Engineer: What is the target, and where is the site?

Analyst: It is a RelE/ParE family toxin from a type II toxin-antitoxin system of an unclassified Actinomycetota, possibly just one domain. The site spans its N-terminal strand, nearby helices and a connecting loop. All structures and outcomes here are computed predictions, with no binding measurements behind them.

Engineer: The target sequence is MEFTATPEFLEVYTILDDPTAECVDRAIRRVLVQPDSAWARQNRVVGELGSSWLIALRCHGHDLALYWRQVEAESVELLLLLRQ

The starting nanobody, numbered sequentially rather than by an antibody scheme, is DVQLVESGGGLVQPGGSLRLSCAASGRTFRYNSMGWFRQAPGKEREFVVAITAGGSTNDAVSLEGRFTISRDNAKNTVYLQINSLRPEDTAVYYCASSLFRFEPIDSSGSTVNYWGQGTLVTVSS

The two are predicted to dock like this:
Amino acid sequence: MEFTATPEFLEVYTILDDPTAECVDRAIRRVLVQPDSAWARQNRVVGELGSSWLIALRCHGHDLALYWRQVEAESVELLLLLRQ
Amino acid sequence: DVQLVESGGGLVQPGGSLRLSCAASGRTFRYNSMGWFRQAPGKEREFVVAITAGGSTNDAVSLEGRFTISRDNAKNTVYLQINSLRPEDTAVYYCASSLFRFEPIDSSGSTVNYWGQGTLVTVSS
């Protein structure tokens, strides 16, 4: 499974502290291994350009939202990472 | 985007040592997992060694610890130290980078996002 990331995702991701970034890395890995899983697709977000998925994460006491979409059968895109 | 440029390849004698460098350009080098692969003539590309942003390393067991990776984040450079060179180490060596920070690059190469152009190491018999 290939993946890319938007500039918006990277702006948040690169400034995370190490434990939080490690936690987010594990969540990304789970999406890449099983993008069709109930966990990876727990929250559907529908917009003008189609469906994307939101994953609620708890990383070392921080609540985050990981936003991603399936681009093609073998490719995903990391869209956004939000602190909640 | 990340660009990776390898250097330090050349002709060496068996039993010698060589240090390869990988200069990375791009905004987030110090946050990327990095690695080295190689491809010998007529063979598939194979994993050599990798390092995470946190400094954890993993290597191919078959290479018996002769290959050591290190990183210098101030210079945006990753190094490969190759010791006790053998003729079978003759290959093009590739630097690799992942968007992951702490997920290591592994033998599958599935998490590699950027590849260098390669540098040739020739070990004469």

Does combining T28M, R101S, E103I and S110K reduce binding?

Analyst: Yes, predicted binding falls sharply, with no reliable pose. In CDR3, R101 gives up a salt bridge to target D18, and E103 its packing on target D25 and R29. T28 in CDR1 originally rests on target T14, while S110 is peripheral. No single substitution can be blamed.

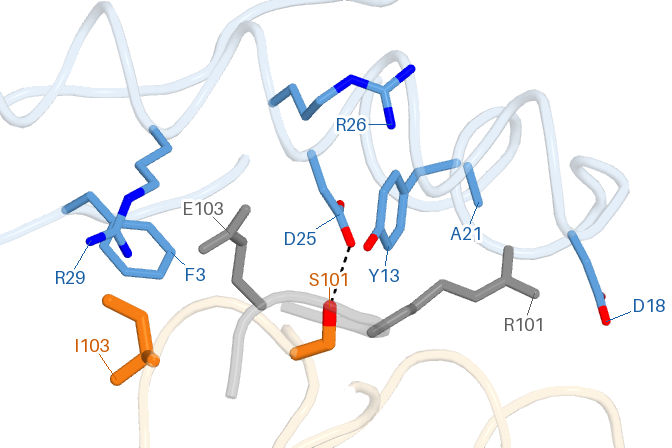
R101S and E103I near target Y13, D18, D25 and R29, with old side chains gray, new ones orange and target residues blue. Here and below, any dashes link polar atoms that lie close in one sampled model; only those that persist from model to model count as bonds in the text.

Engineer: Is F102R an upgrade?

Analyst: No, a large predicted downgrade. The CDR3 phenylalanine lies against target D18, A21 and E22. Arginine might seem suited to those acids, but no convincing pose emerges, so the ring's packing may matter more here.

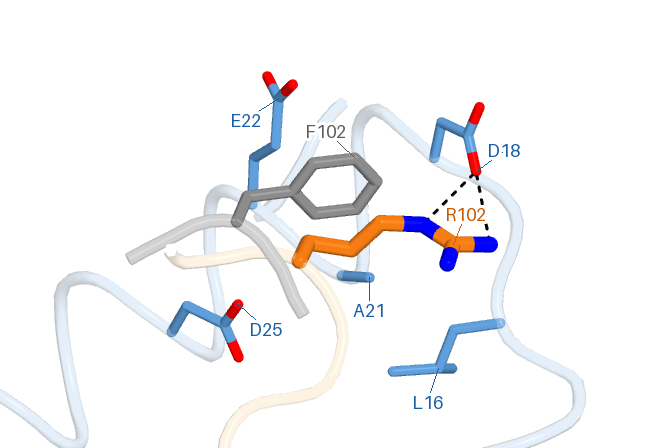
F102R beside target D18, A21, E22 and D25.

Engineer: Are Y31V, R101N, F102H and N113H together likely to strengthen binding?

Analyst: No, they probably weaken it greatly, leaving the pose uncertain. Y31 hardly contributes, but the design replaces R101's charge, F102's hydrophobic ring and N113, which hydrogen-bonds to the backbone of target F3. Any of these could matter.

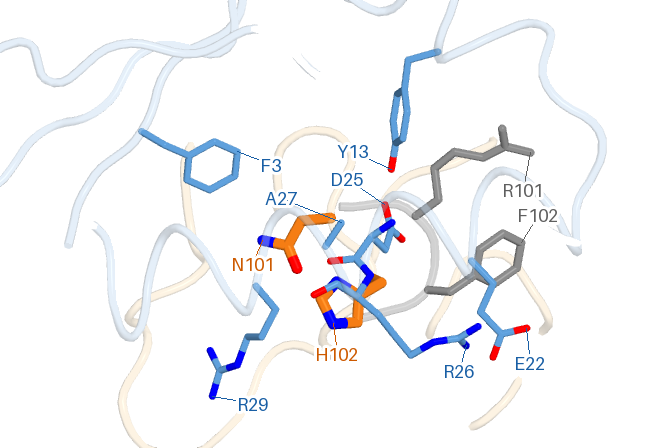
R101N and F102H near target Y13, E22 and D25, with the variant laid onto the earlier pose.

Engineer: Judge Y31K: does binding drop?

Analyst: No, predicted binding climbs, and this becomes the reference. The CDR1 tyrosine grazes target T14, whereas lysine grazes target D18. Positive charge may suit that acidic neighbor, though such light contact explains little.

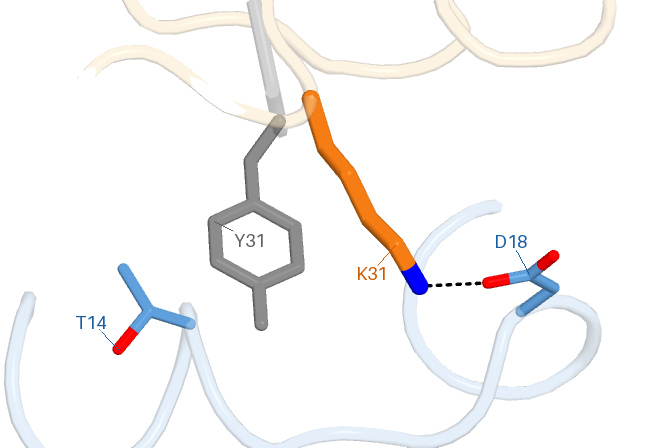
Y31K with target T14 and D18.

Engineer: How would you classify the effect of E103V on binding?

Analyst: Greatly decreased, by prediction, with no dependable pose. In the reference, E103 packs against target D25 and forms a salt bridge with target R29. Valine cannot supply that pairing, which this arrangement seems to need.

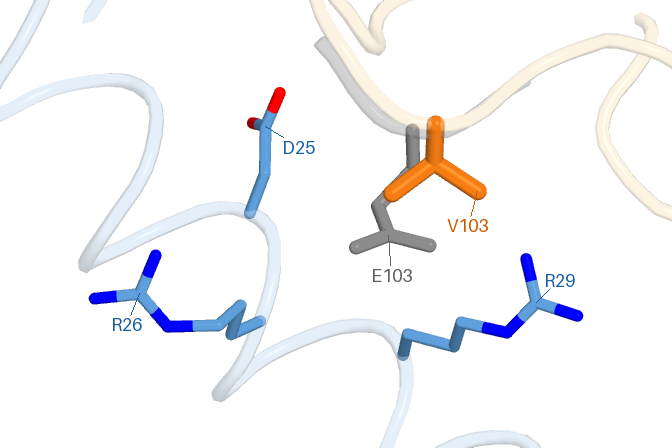
E103V near target D25, R26 and R29.

Engineer: Does F100V with E103G reduce binding?

Analyst: Yes, the model predicts a steep loss and cannot place the binder confidently. CDR3's F100 packs against target F3, D25, I28, R29 and L32. Valine probably fills too little of that space, and glycine also removes E103's salt bridge.

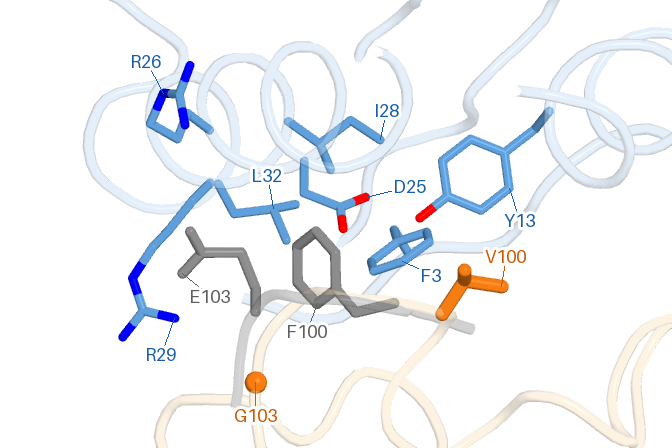
F100V and E103G among target F3, D25, I28, R29 and L32.

Engineer: Is the combination of K31H, S98E, P104Q and T111W an upgrade?

Analyst: No, a major predicted downgrade, without a settled pose. Binder S98 and T111 sit by target F3, where added charge or bulk may fit poorly. The design also loses K31 and a proline that may shape CDR3, so the cause is unclear.

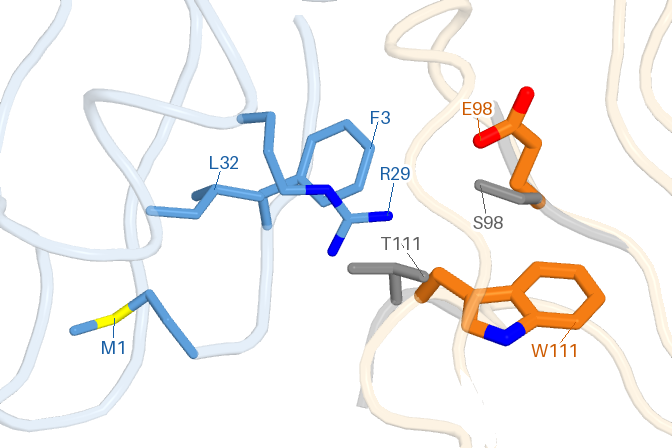
T111W and S98E near target M1 and F3, with the variant laid onto the earlier pose.

Engineer: Is F102Q likely to strengthen binding?

Analyst: No, it probably weakens it a great deal. As with arginine, no trustworthy pose remains, suggesting that this loop arrangement relies on the ring lying against target D18, A21 and E22.

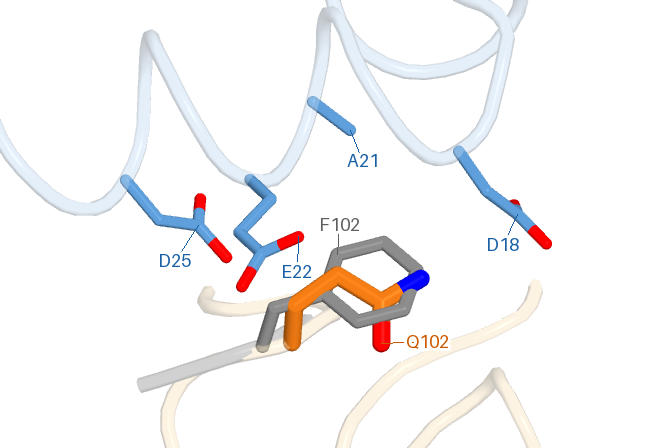
F102Q beside target D18, A21, E22 and D25.

Engineer: Does binding drop with L99E?

Analyst: Yes, modelled binding drops steeply, and the pose becomes doubtful. L99 in CDR3 packs on target F3 and T4. In that location, a carboxylate is probably a poor replacement for a hydrophobic side chain.

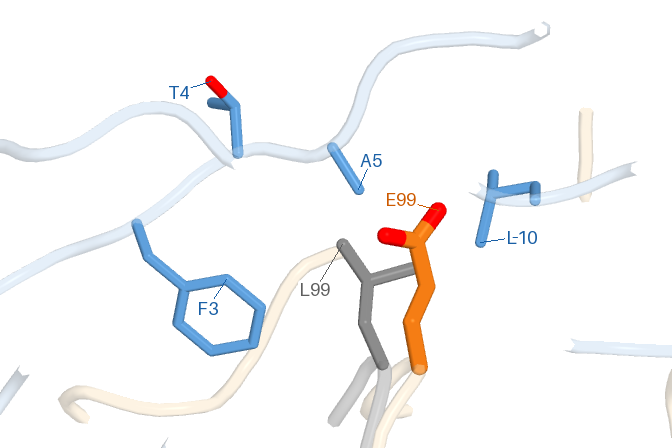
L99E near target F3, T4, A5 and L10.

Engineer: Classify S98K, L99F, F100W and T111V together: is binding increased, decreased or unchanged?

Analyst: Decreased, heavily, in the prediction, with no clear pose. All four original residues touch target F3, though S98 only lightly. Enlarging three of them may crowd that area.

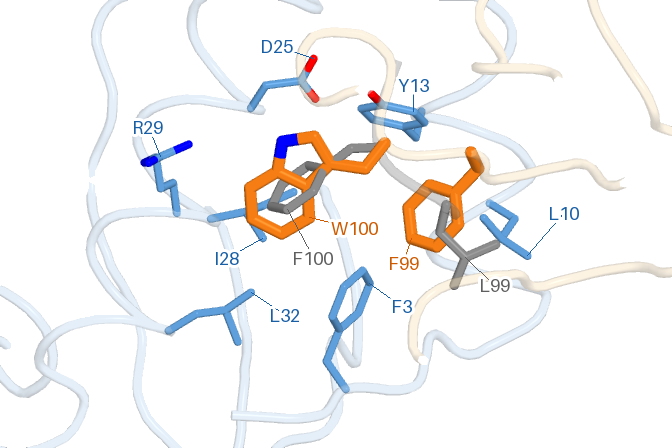
F100W and L99F near target F3, L10, I28 and L32.

Engineer: Does R101H with T111R reduce binding?

Analyst: Yes, it reduces predicted binding, though a pose survives. H101 keeps its backbone hydrogen bonds to target Y13 and D25 but loses the salt bridge to target D18. R111 leaves target F3 and merely brushes target R29. New CDR1 contacts with target T14 and L16 apparently fail to compensate.

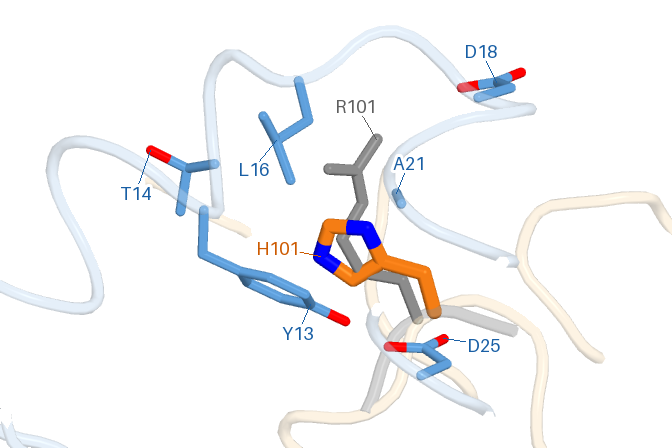
R101H with target Y13, D18, A21 and D25.

Engineer: Is R101F with F102Q an upgrade?

Analyst: No, a severe predicted downgrade, with no credible pose. It removes both the salt bridge to target D18 and the ring against target A21 and E22. F102Q alone already does comparable damage, so R101F's share is unknown.

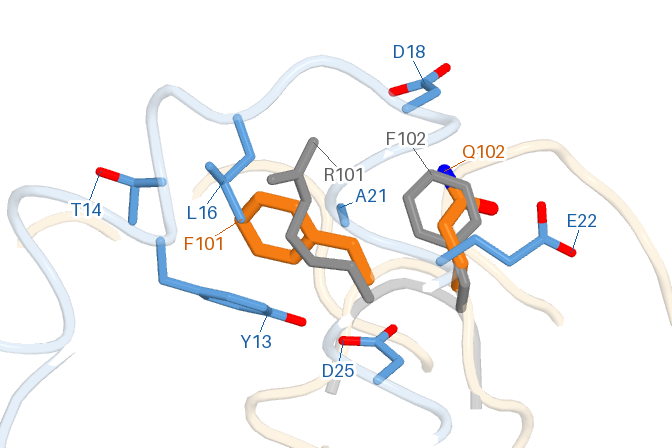
R101F and F102Q near target Y13, D18, A21 and E22.

Engineer: Are L99E, F102Q, D106P and S107K together likely to strengthen binding?

Analyst: Yes, likely, and all four enter the reference. The pose shifts: E99 now rests on target T14, and Q102 on target D25. Position 106 trades a salt bridge with target R29 for proline packing on target F3, while K107 skims target E2. Binder F100 leaves target D25, R29 and L32 for the hydrophobic A5, F9 and L10. L99E and F102Q each fare badly alone, so the new setting presumably accommodates them.

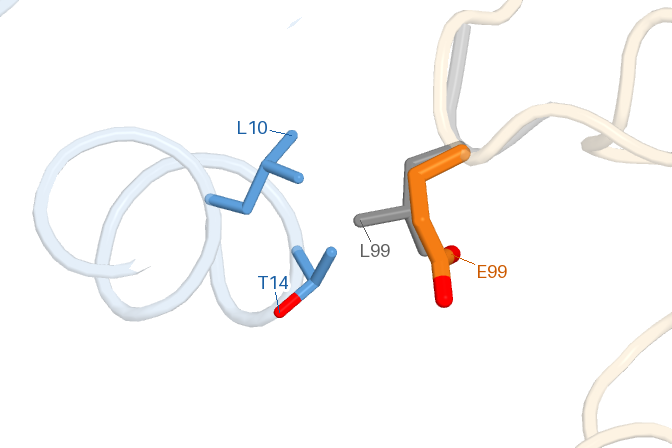
L99E near target L10 and T14, with the old binder laid onto the new pose.

Engineer: Judge F100W: does binding drop?

Analyst: Yes, predicted binding plunges, and no firm pose is found. F100 now sits among target F3, A5, F9, L10, Y13, I28 and L78. Tryptophan is probably too bulky for this hydrophobic pocket.

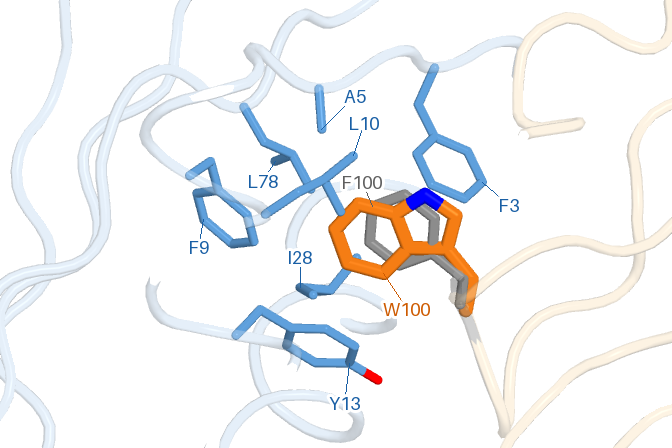
F100W among target F3, F9, L10, Y13, I28 and L78.

Engineer: How do you classify E103V on this reference?

Analyst: Predicted binding is increased, so V103 stays. In the shifted pose, E103 pairs with target R29 but also lies against the hydrophobic target F3 and L32. Valine packs on target F3, D25 and I28, and binder Q102 gains backbone hydrogen bonds to target D25 and R29. Packing now seems to outweigh the salt bridge, reversing the earlier result.

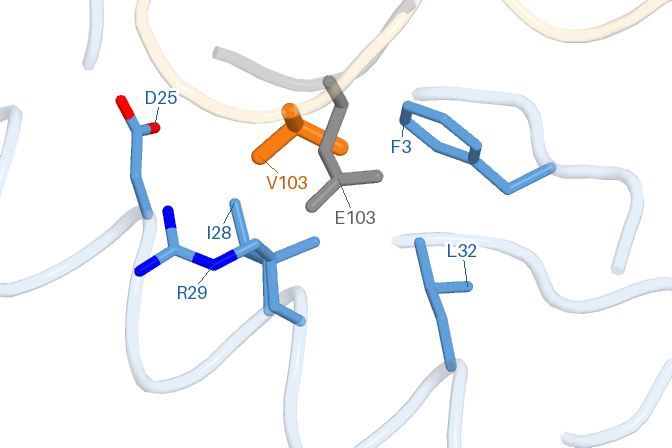
E103V with target F3, D25, I28, R29 and L32.

Engineer: Does R101T reduce binding?

Analyst: Yes, the prediction is weaker. The backbone hydrogen bond to target Y13 persists, but the salt bridge and packing at target D18 vanish, as does contact with target A21. Binder Q102 also loses its packing on target E22. Threonine may simply be too short.

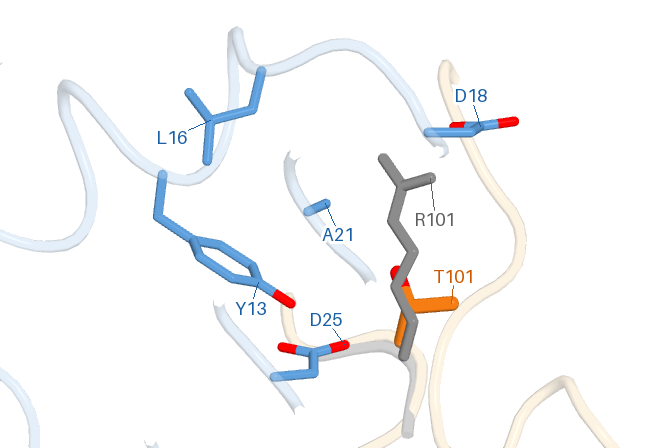
R101T near target Y13, D18 and A21.

Engineer: Is N32H with R101L an upgrade?

Analyst: Yes, a predicted upgrade, and the new reference. L101 loses the salt bridge but keeps the backbone bond to target Y13 and, unlike threonine, packs on target D18. Position 32 in CDR1 makes no lasting contact either way, yet binder R30 gains hydrogen bonds to the backbone of target T14 and L16 and now pairs with target D18. R30 may be taking over arginine's role, but neither substitution can be credited alone.

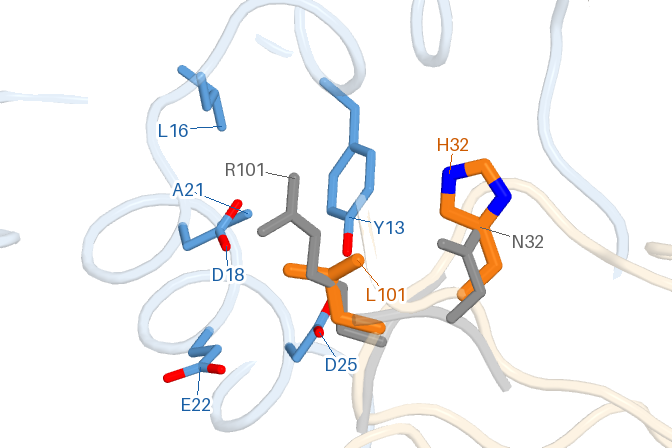
R101L and N32H, with target Y13, L16, D18 and A21.

Engineer: Are R30S, E99Q, F100R and Q102F together likely to strengthen binding?

Analyst: No, they probably weaken it drastically, leaving no reliable pose. Arginine would put charge into F100's hydrophobic pocket, serine is too short to replace R30, and phenylalanine cannot make Q102's hydrogen bond to target E22. E99Q alters the contact with target T14. Their separate effects are unresolved.

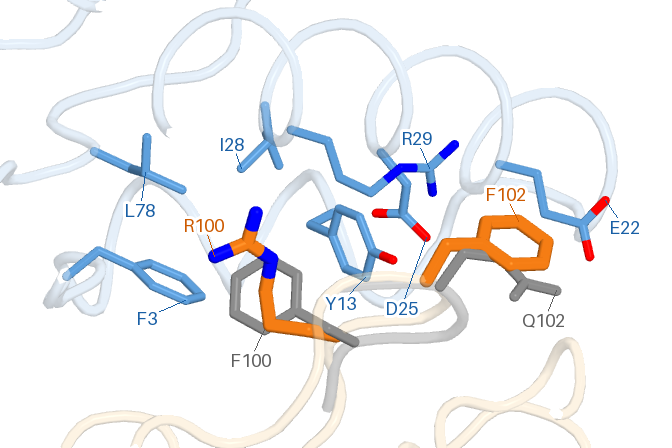
Q102F and F100R near target F3, Y13, E22 and I28, with the variant laid onto the earlier pose.

Engineer: Does binding drop with R30G and V103R?

Analyst: Yes, computed binding drops sharply, and the placement is uncertain. Glycine removes binder R30's links to target T14, L16 and D18. Arginine puts a long, charged side chain where valine packs on target F3 and I28. Either could be responsible.

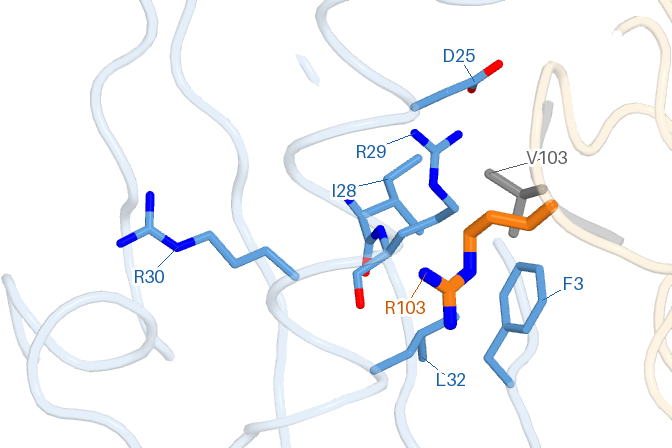
V103R near target F3, D25, I28 and R29, with the variant laid onto the earlier pose.

Engineer: Which design is best overall?

Analyst: The one carrying Y31K, N32H, L99E, R101L, F102Q, E103V, D106P and S107K. It is predicted to bind far better than the start, with a confidently modelled interface.

Its sequence is DVQLVESGGGLVQPGGSLRLSCAASGRTFRKHSMGWFRQAPGKEREFVVAITAGGSTNDAVSLEGRFTISRDNAKNTVYLQINSLRPEDTAVYYCASSEFLQVPIPKSGSTVNYWGQGTLVTVSS

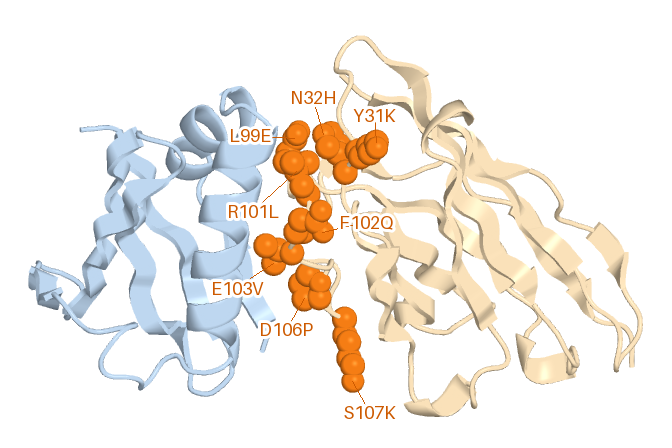
The final complex, with the target pale blue, the binder pale orange and side chains that differ from the start as orange spheres.

Engineer: What does this target want from a binder?

Analyst: The predictions favor phenylalanine at binder position 100 in the hydrophobic pocket, with compact V103, P106 and T111 against target F3. Around it, they favor polar partners: R30 for target D18 and the neighboring backbone, Q102 for target E22, and K107, S108 and S110 hydrogen-bonding to target E2 and F3. E99 rests on target T14, while position 101 bonds through its backbone to target Y13 and seems to need enough length to reach target D18.

They disfavor tryptophan at 100 and threonine at 101. Designs that shrink or charge position 100, strip R30 or put arginine at 103 also fare badly, though always with other substitutions. The preferences at 99, 102 and 103 appear to depend on the pose, so they may not transfer to a different CDR3 arrangement.